# Mutations at the interface of a minibinder with SecA

The starting design was a 78-residue minibinder modelled against preprotein translocase subunit SecA from Peptostreptococcus, possibly a single domain of that protein. All structures were generated by computer, and the effects on binding were predicted from them, not measured.

Target sequence: MLFEKWRNLSENQENEEAEIKFWEEFLKAETSIYNTVLNNKTDLIAGKLVDLAKQYNTSAEFFMGFLDGVNESLESELDLEKIEEDTLISAKISWEKLYFNMVHVEAHWLYNLKGWDDILSEDFRKKTQREFNKSKIVVKEEKIGRNDACPCGSGKKYKKCCGK

Starting design: MRIELAIELRPDTVTVYVVEVDDDGEPRVVGPITRELPKSSMGRRYILYALYQARELVRDVPDPELAYRAVQRILRVQ

Folding the sequences together gives this model.
Amino acid sequence: MLFEKWRNLSENQENEEAEIKFWEEFLKAETSIYNTVLNNKTDLIAGKLVDLAKQYNTSAEFFMGFLDGVNESLESELDLEKIEEDTLISAKISWEKLYFNMVHVEAHWLYNLKGWDDILSEDFRKKTQREFNKSKIVVKEEKIGRNDACPCGSGKKYKKCCGK
Amino acid sequence: MRIELAIELRPDTVTVYVVEVDDDGEPRVVGPITRELPKSSMGRRYILYALYQARELVRDVPDPELAYRAVQRILRVQ
Repeated sequence: MLFEKWRNLSENQENEEAEIKFWEEFLKAETSIYNTVLNNKTDLIAGKLVDLAKQYNTSAEFFMGFLDGVNESLESELDLEKIEEDTLISAKISWEKLYFNMVHVEAHWLYNLKGWDDILSEDFRKKTQREFNKSKIVVKEEKIGRNDACPCGSGKKYKKCCGK
Repeated sequence: MRIELAIELRPDTVTVYVVEVDDDGEPRVVGPITRELPKSSMGRRYILYALYQARELVRDVPDPELAYRAVQRILRVQ
């Protein structure tokens, strides 16, 4: 239904140029929605989906995409597959979860929005970023060595085949 | 000569190979680079979008090792 329409738009663009254009348009709309929500401190997004989409100056499909992205940061997750244009939405945002999730996906264009200044303390925001940065230092690199078997399945060493 | 990305998308991972395509010789492959995808739709979409952009950008890179390192940074794999 509406969630399937969103998935189809996001997964089935005609070509690479259309894919890039789609994501540029969606990310612009998504950022605009977050900016409005943060500036107005709207911790409860409520109303019919079609009316909310109009209120935030976007399509029902793009607003569905926004809900898909924010869902993990809600106090209670929505059942996205049951949502239609006339569904009454009641989405209560957890600001700390939202900030945490934005940092952990490295969405600097979102977690640096000015609206955060009046929602979460500077200390909380700095601590969240520091803790994320510490957590990613321990990641062990996995890499094909030049002497490893080639991933093409030839049976040759990587350096003698695909790694020349 | 041109450089392309071969992207293998699975439900919980993405794997990228950097492929040097030469008219006269066998393709040269640098990789794999594999990353677990975040469970959240928020993180998944930003990583995939960055890879789609990288697909176009690497075509102008003269060296597959430079392209490989660029993909590592995009996937945040060290």

The binder lay mainly along its first helix. Its Ser41 hydrogen-bonded to target Asp68, and its Met42 rested against target Asn101, Met102 and Val105. Further along, binder Tyr49 met target Trp23 and Leu27, and binder Arg55 formed a salt bridge with target Glu16. Each candidate was made from, and compared with, the best design so far, called the template. Mutations always refer to the binder.

1. Arg45His+Tyr46Ala+Tyr68Glu was computed to be strongly favorable and became the template. In the first helix, Arg45 had formed salt bridges with target Glu30 and Asp68. His45 instead hydrogen-bonded to Glu30 and lay against target Trp23, Phe26 and Leu27. Ala46 kept target Val105 and Trp109 from the tyrosine's broader footprint, while position 68, in the second helix, lost target Lys143. The pose shifted, perhaps because smaller side chains let the helix settle, but the mutations' separate effects were unresolved.

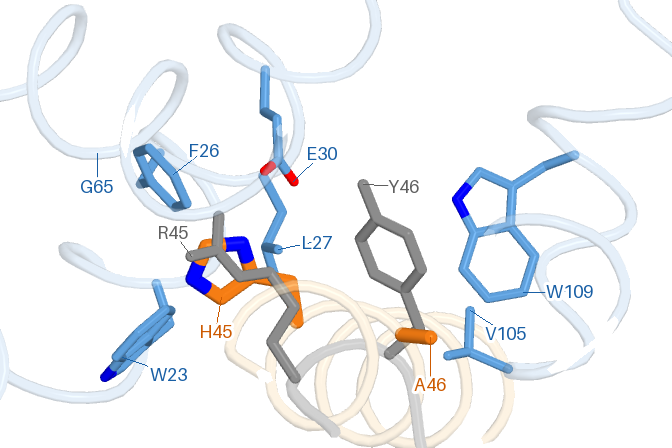
Arg45His+Tyr46Ala near target Trp23, Glu30, Val105 and Trp109, with old side chains gray, new ones orange and target residues blue. These views use one predicted model apiece and draw its polar contacts as dashes; the discussion ignores those that don't recur across predictions.

2. Met42Glu was computed to be strongly unfavorable. Methionine had nestled against target Asn101, Met102 and Val105, whereas the mutant could not be placed reliably. A carboxylate is probably costly to bury in this largely nonpolar site.

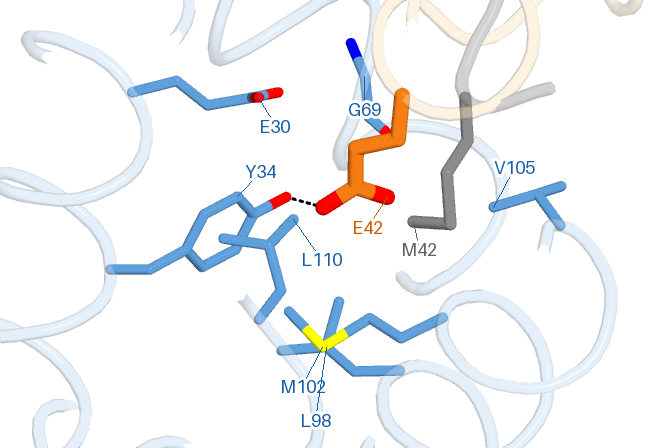
Met42Glu with target Leu98, Met102 and Val105.

3. Arg55Tyr was computed to be neutral, and the template stayed. This first-helix position kept its contact with target Ile20 and added target Glu16, but binder His45 lost its hydrogen bond to target Glu30. The gains and losses may have cancelled.

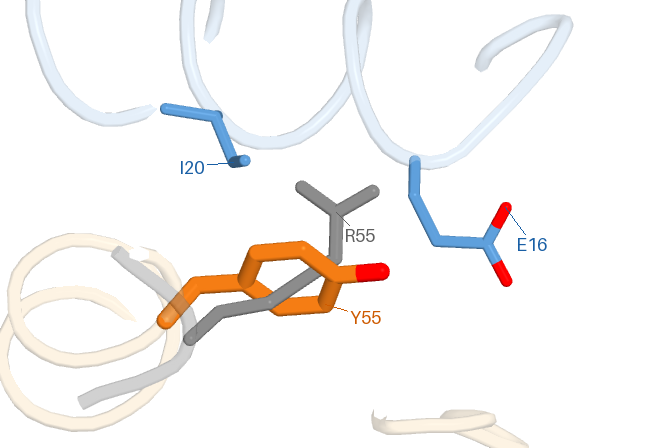
Arg55Tyr with target Glu16 and Ile20, the old binder overlaid on the new pose.

4. For Leu9Thr+Ser41Phe+Arg73Ser+Arg76Asn, the computed effect was strongly unfavorable. Thr9, in the first strand, lost leucine's contact with target Glu19. Phe41 reached target Trp6 and Trp23 but could not hydrogen-bond to target Asp68, and the pose moved. Positions 73 and 76 had no persistent contacts before or after, making the other mutations the likelier causes.

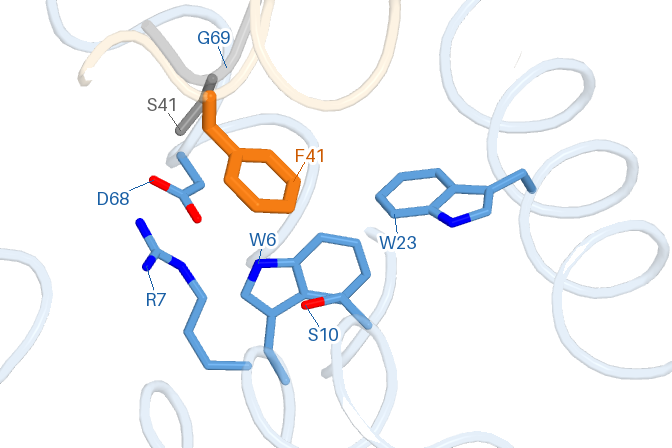
Ser41Phe with target Trp6, Trp23 and Asp68.

5. Ala46Val was computed to be unfavorable. Valine touched the same target residues, Val105 and Trp109, but the binder shifted. Its His45 lost the hydrogen bond to target Glu30, and its Tyr49 left target Trp109. The branched side chain probably needed more room than this pose allowed.

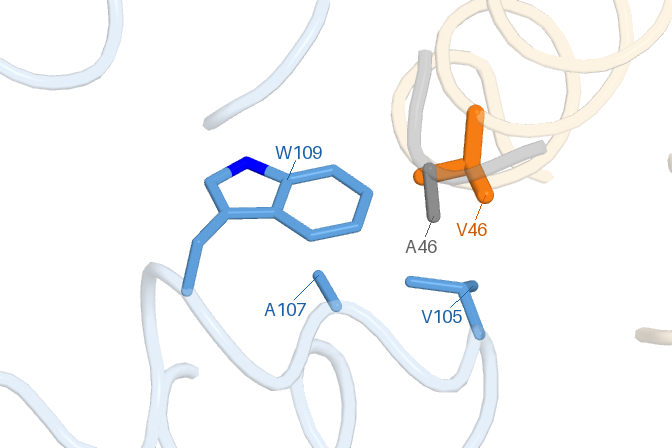
Ala46Val with target Val105, Ala107 and Trp109.

6. Gln78Ile made no appreciable computed difference and was not kept. The terminal glutamine had no lasting contact, and isoleucine only grazed target Val105 and Glu106 in a shifted pose.

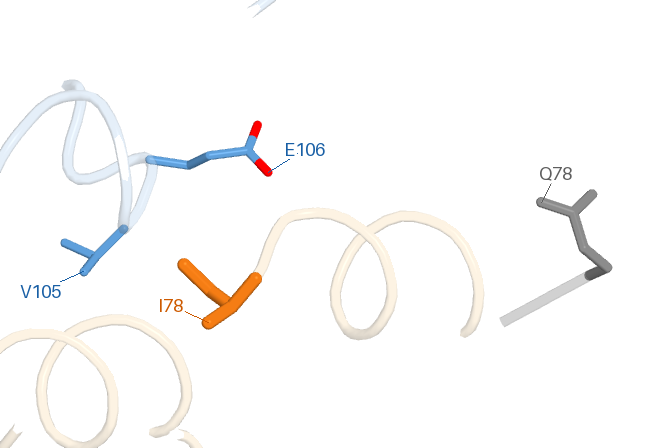
Gln78Ile with target Val105 and Glu106, the old binder overlaid on the new pose.

7. Met42Ala+Arg76Gln+Gln78Arg was computed to be strongly unfavorable, yielding no dependable binding arrangement. Neither terminal-loop position had held the target steadily in the template. Suspicion therefore fell on Ala42, which is too short to fill methionine's place against target Met102 and Val105.

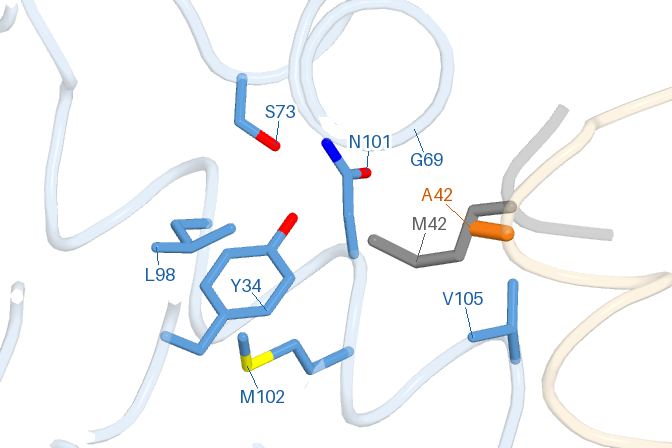
Met42Ala with target Asn101, Met102 and Val105.

8. Tyr49His was computed to be favorable and was carried forward. Both rings lay against target Leu27 and Trp109, so the contacts did not explain the gain. The smaller imidazole may have fitted this first-helix site more easily.

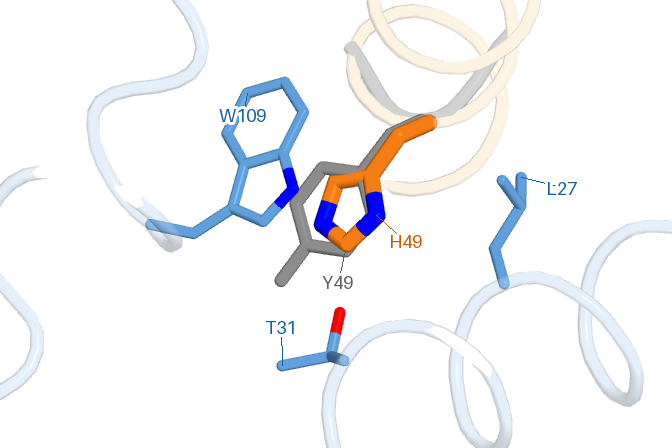
Tyr49His with target Leu27, Thr31 and Trp109.

9. The computed result for Ser41Asn+His45Tyr+Ala46Tyr+Ala50Trp was strongly unfavorable. The template's hydrogen bonds from Ser41 to target Asp68 and from His45 to target Glu30 could not be assessed in the mutant, whose placement was uncertain. Every mutation added bulk to the first helix, including at the alanines beside target Trp109, so crowding was a plausible cause.

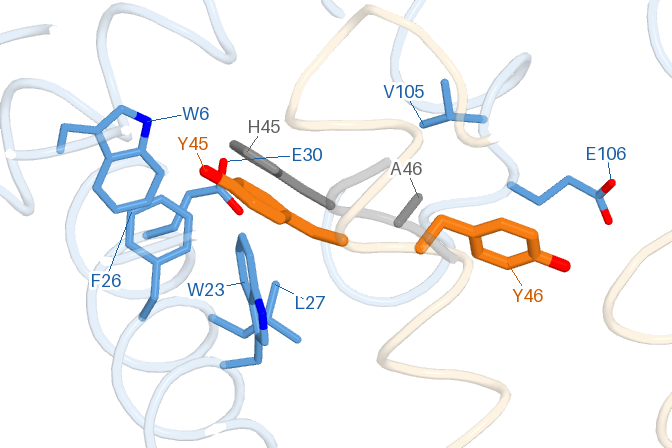
His45Tyr+Ala46Tyr with target Trp23, Glu30 and Val105.

10. Tyr52Leu was computed to be favorable, giving a new template. Like tyrosine, leucine met target Ile20, Trp23 and Glu24. The unchanged partners left the gain unexplained, although leucine suits both a helix and the nonpolar Ile20 and Trp23 side chains.

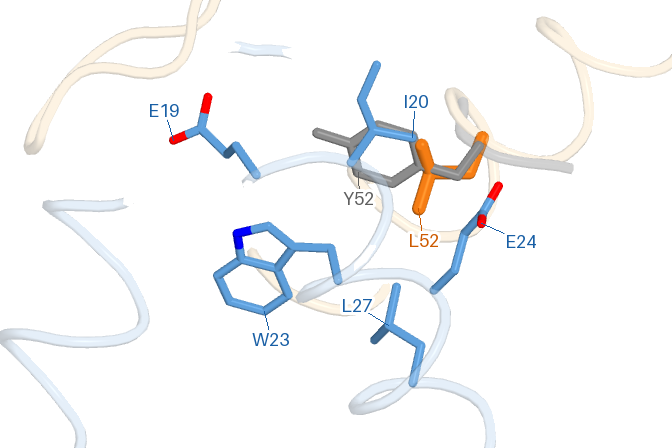
Tyr52Leu with target Ile20, Trp23 and Glu24.

11. Leu5Glu+Ala46Gly+Leu48Ile proved strongly unfavorable in the computation. Gly46 lost target Val105 and only brushed target Trp109, while Ile48 kept target Trp23 and added target Leu27. Glu5, in the first strand, remained at the edge of target Glu16. The lost methyl group, glycine's poor helix propensity or the new negative charge could each have contributed.

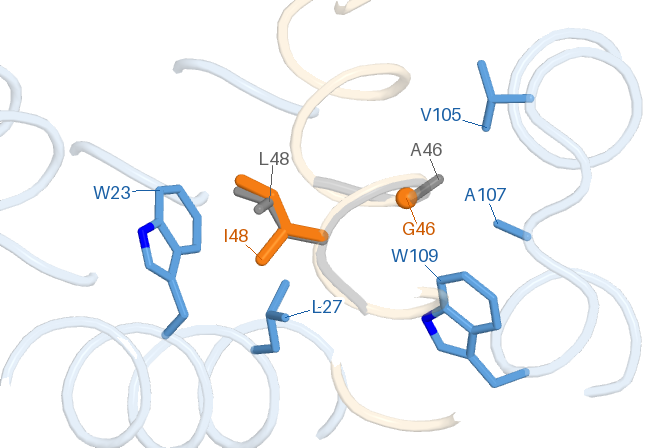
Leu48Ile+Ala46Gly with target Trp23, Leu27, Val105 and Trp109.

12. Pro11Val was computed to be neutral and was set aside. The loop proline had only skimmed target Glu11, and losing that marginal contact apparently cost little.

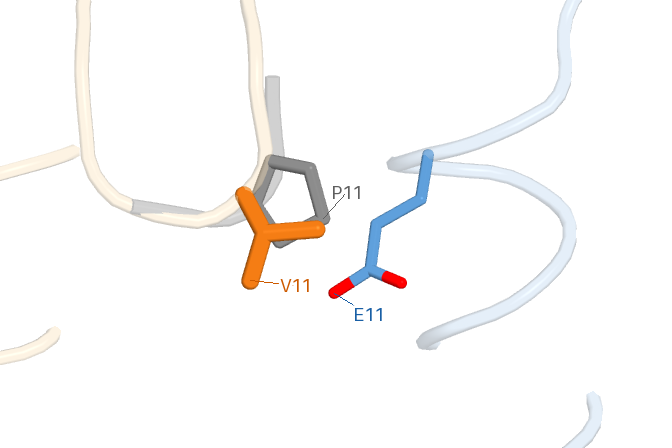
Pro11Val with target Glu11.

13. Ser41Arg+His49Leu+Arg55Leu was computed to be strongly unfavorable. Arg41 gained a salt bridge to target Asp68 but came near the like charge of target Arg7. Leu49 still met target Leu27 and Trp109, and Leu55 still met target Ile20. Repulsion, loss of the ring at 49, or loss of positive charge at 55 near the target's glutamates may have been responsible.

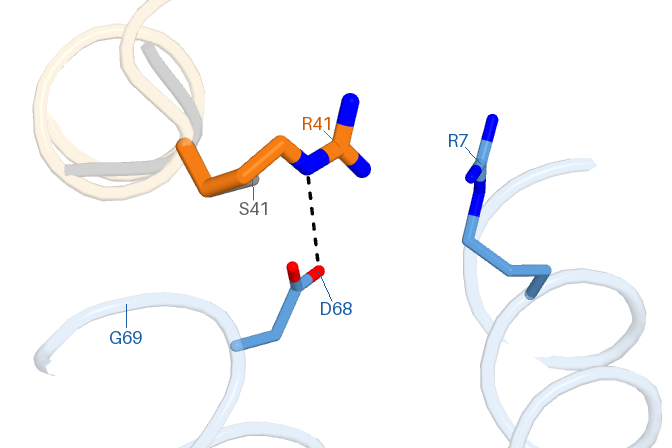
Ser41Arg with target Arg7, Asp68 and Gly69.

14. Ile7Arg+Ser41Phe+Arg76Met also had a strongly unfavorable computed effect. Position 7 exchanged a backbone hydrogen bond to target Glu16 for a salt bridge to target Glu19. Phe41 again lacked the hydrogen bond to target Asp68, and Met76 lost the salt bridge that Arg76 made to target Glu106 in this template. The pose shifted, taking binder Leu9 away from target Glu19 and Trp23, and the new ion pair apparently did not compensate.

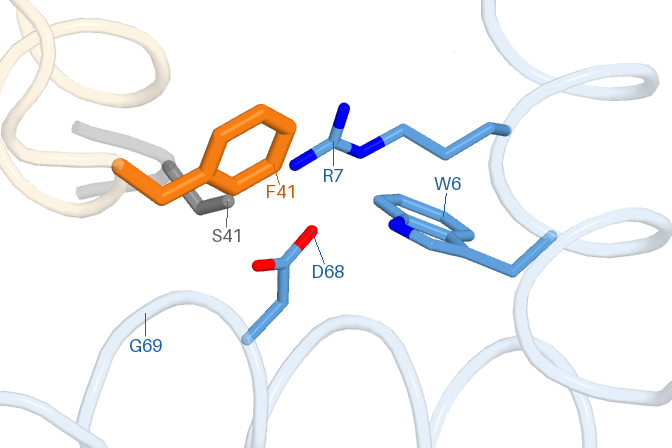
Ser41Phe with target Trp6, Arg7 and Asp68.

15. Ser41Lys left computed binding essentially unchanged, and the template was retained. A salt bridge replaced the hydrogen bond to target Asp68, suggesting that either polar interaction served about equally well.

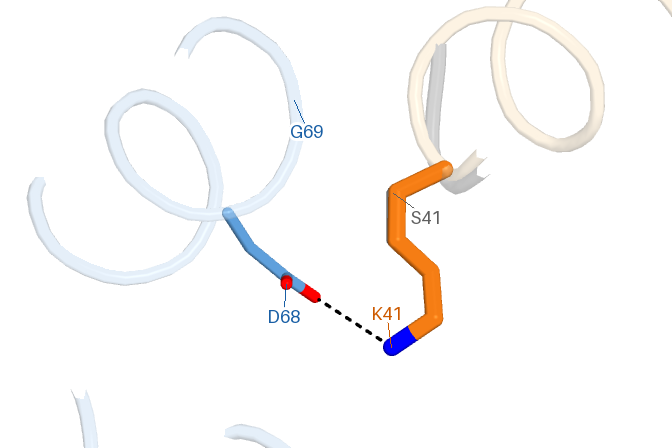
Ser41Lys with target Asp68 and Gly69.

16. Arg76Lys was computed to be neutral and was not adopted. Lysine kept the positive charge but only fleeting contact with target Glu106, while binder Ile7 gained contact with target Ile20. The terminal salt bridge thus appeared dispensable.

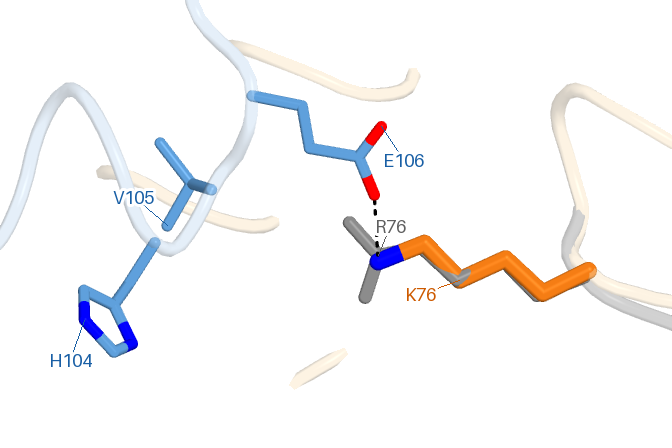
Arg76Lys with target His104, Val105 and Glu106.

17. Ala6Ser+Ser41Lys+Gly43Ala+Leu48Ile was computed to be favorable and was kept. Ser6, in the first strand, turned a marginal contact with target Glu16 into a hydrogen bond. Ala43 sat more firmly against target Val105 than glycine had and may have steadied the helix. Lys41 paired with target Asp68, Ile48 stayed against target Trp23, and binder Ser40 gained a hydrogen bond to target Glu72. Ser41Lys had been neutral alone, but no single mutation could be credited.

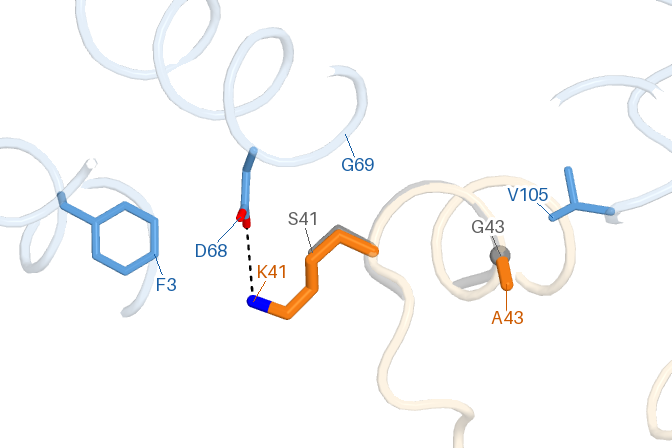
Ser41Lys+Gly43Ala with target Asp68, Gly69 and Val105.

Candidate 17 was the best design overall, combining the mutations of candidates 1, 8, 10 and 17. It was computed to be far more favorable than the starting design, with a confidently predicted interface.

Final design: MRIELSIELRPDTVTVYVVEVDDDGEPRVVGPITRELPKSKMARHAIIHALLQARELVRDVPDPELAERAVQRILRVQ

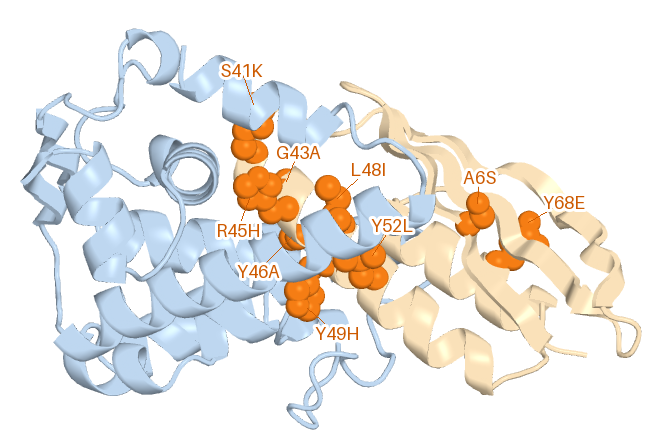
The final complex, with the target pale blue, the binder pale orange and side chains that differ from the start as orange spheres.

The predictions favored a first helix with compact side chains against the target's nonpolar surface. Binder Met42 belonged against target Met102 and Val105, and His45 beside target Trp23 and Phe26, with a hydrogen bond to target Glu30. Alanine suited position 46, against target Val105 and Trp109. Histidine at 49 and leucine at 52 each outperformed tyrosine along the patch formed by target Ile20, Trp23, Leu27 and Trp109.

Around that core, the predictions favored polar partners for the target's acidic residues: serine or lysine at binder position 41 for target Asp68, and hydrogen bonds from the first strand to target Glu16. Positions 11, 55, 76 and 78 each tolerated a single substitution. Glutamate at 42 and valine at 46 were disfavored on their own. Alanine at 42, glycine at 46, phenylalanine or arginine at 41, and added aromatic bulk at 45, 46 and 50 warranted caution, although these were introduced only in combinations.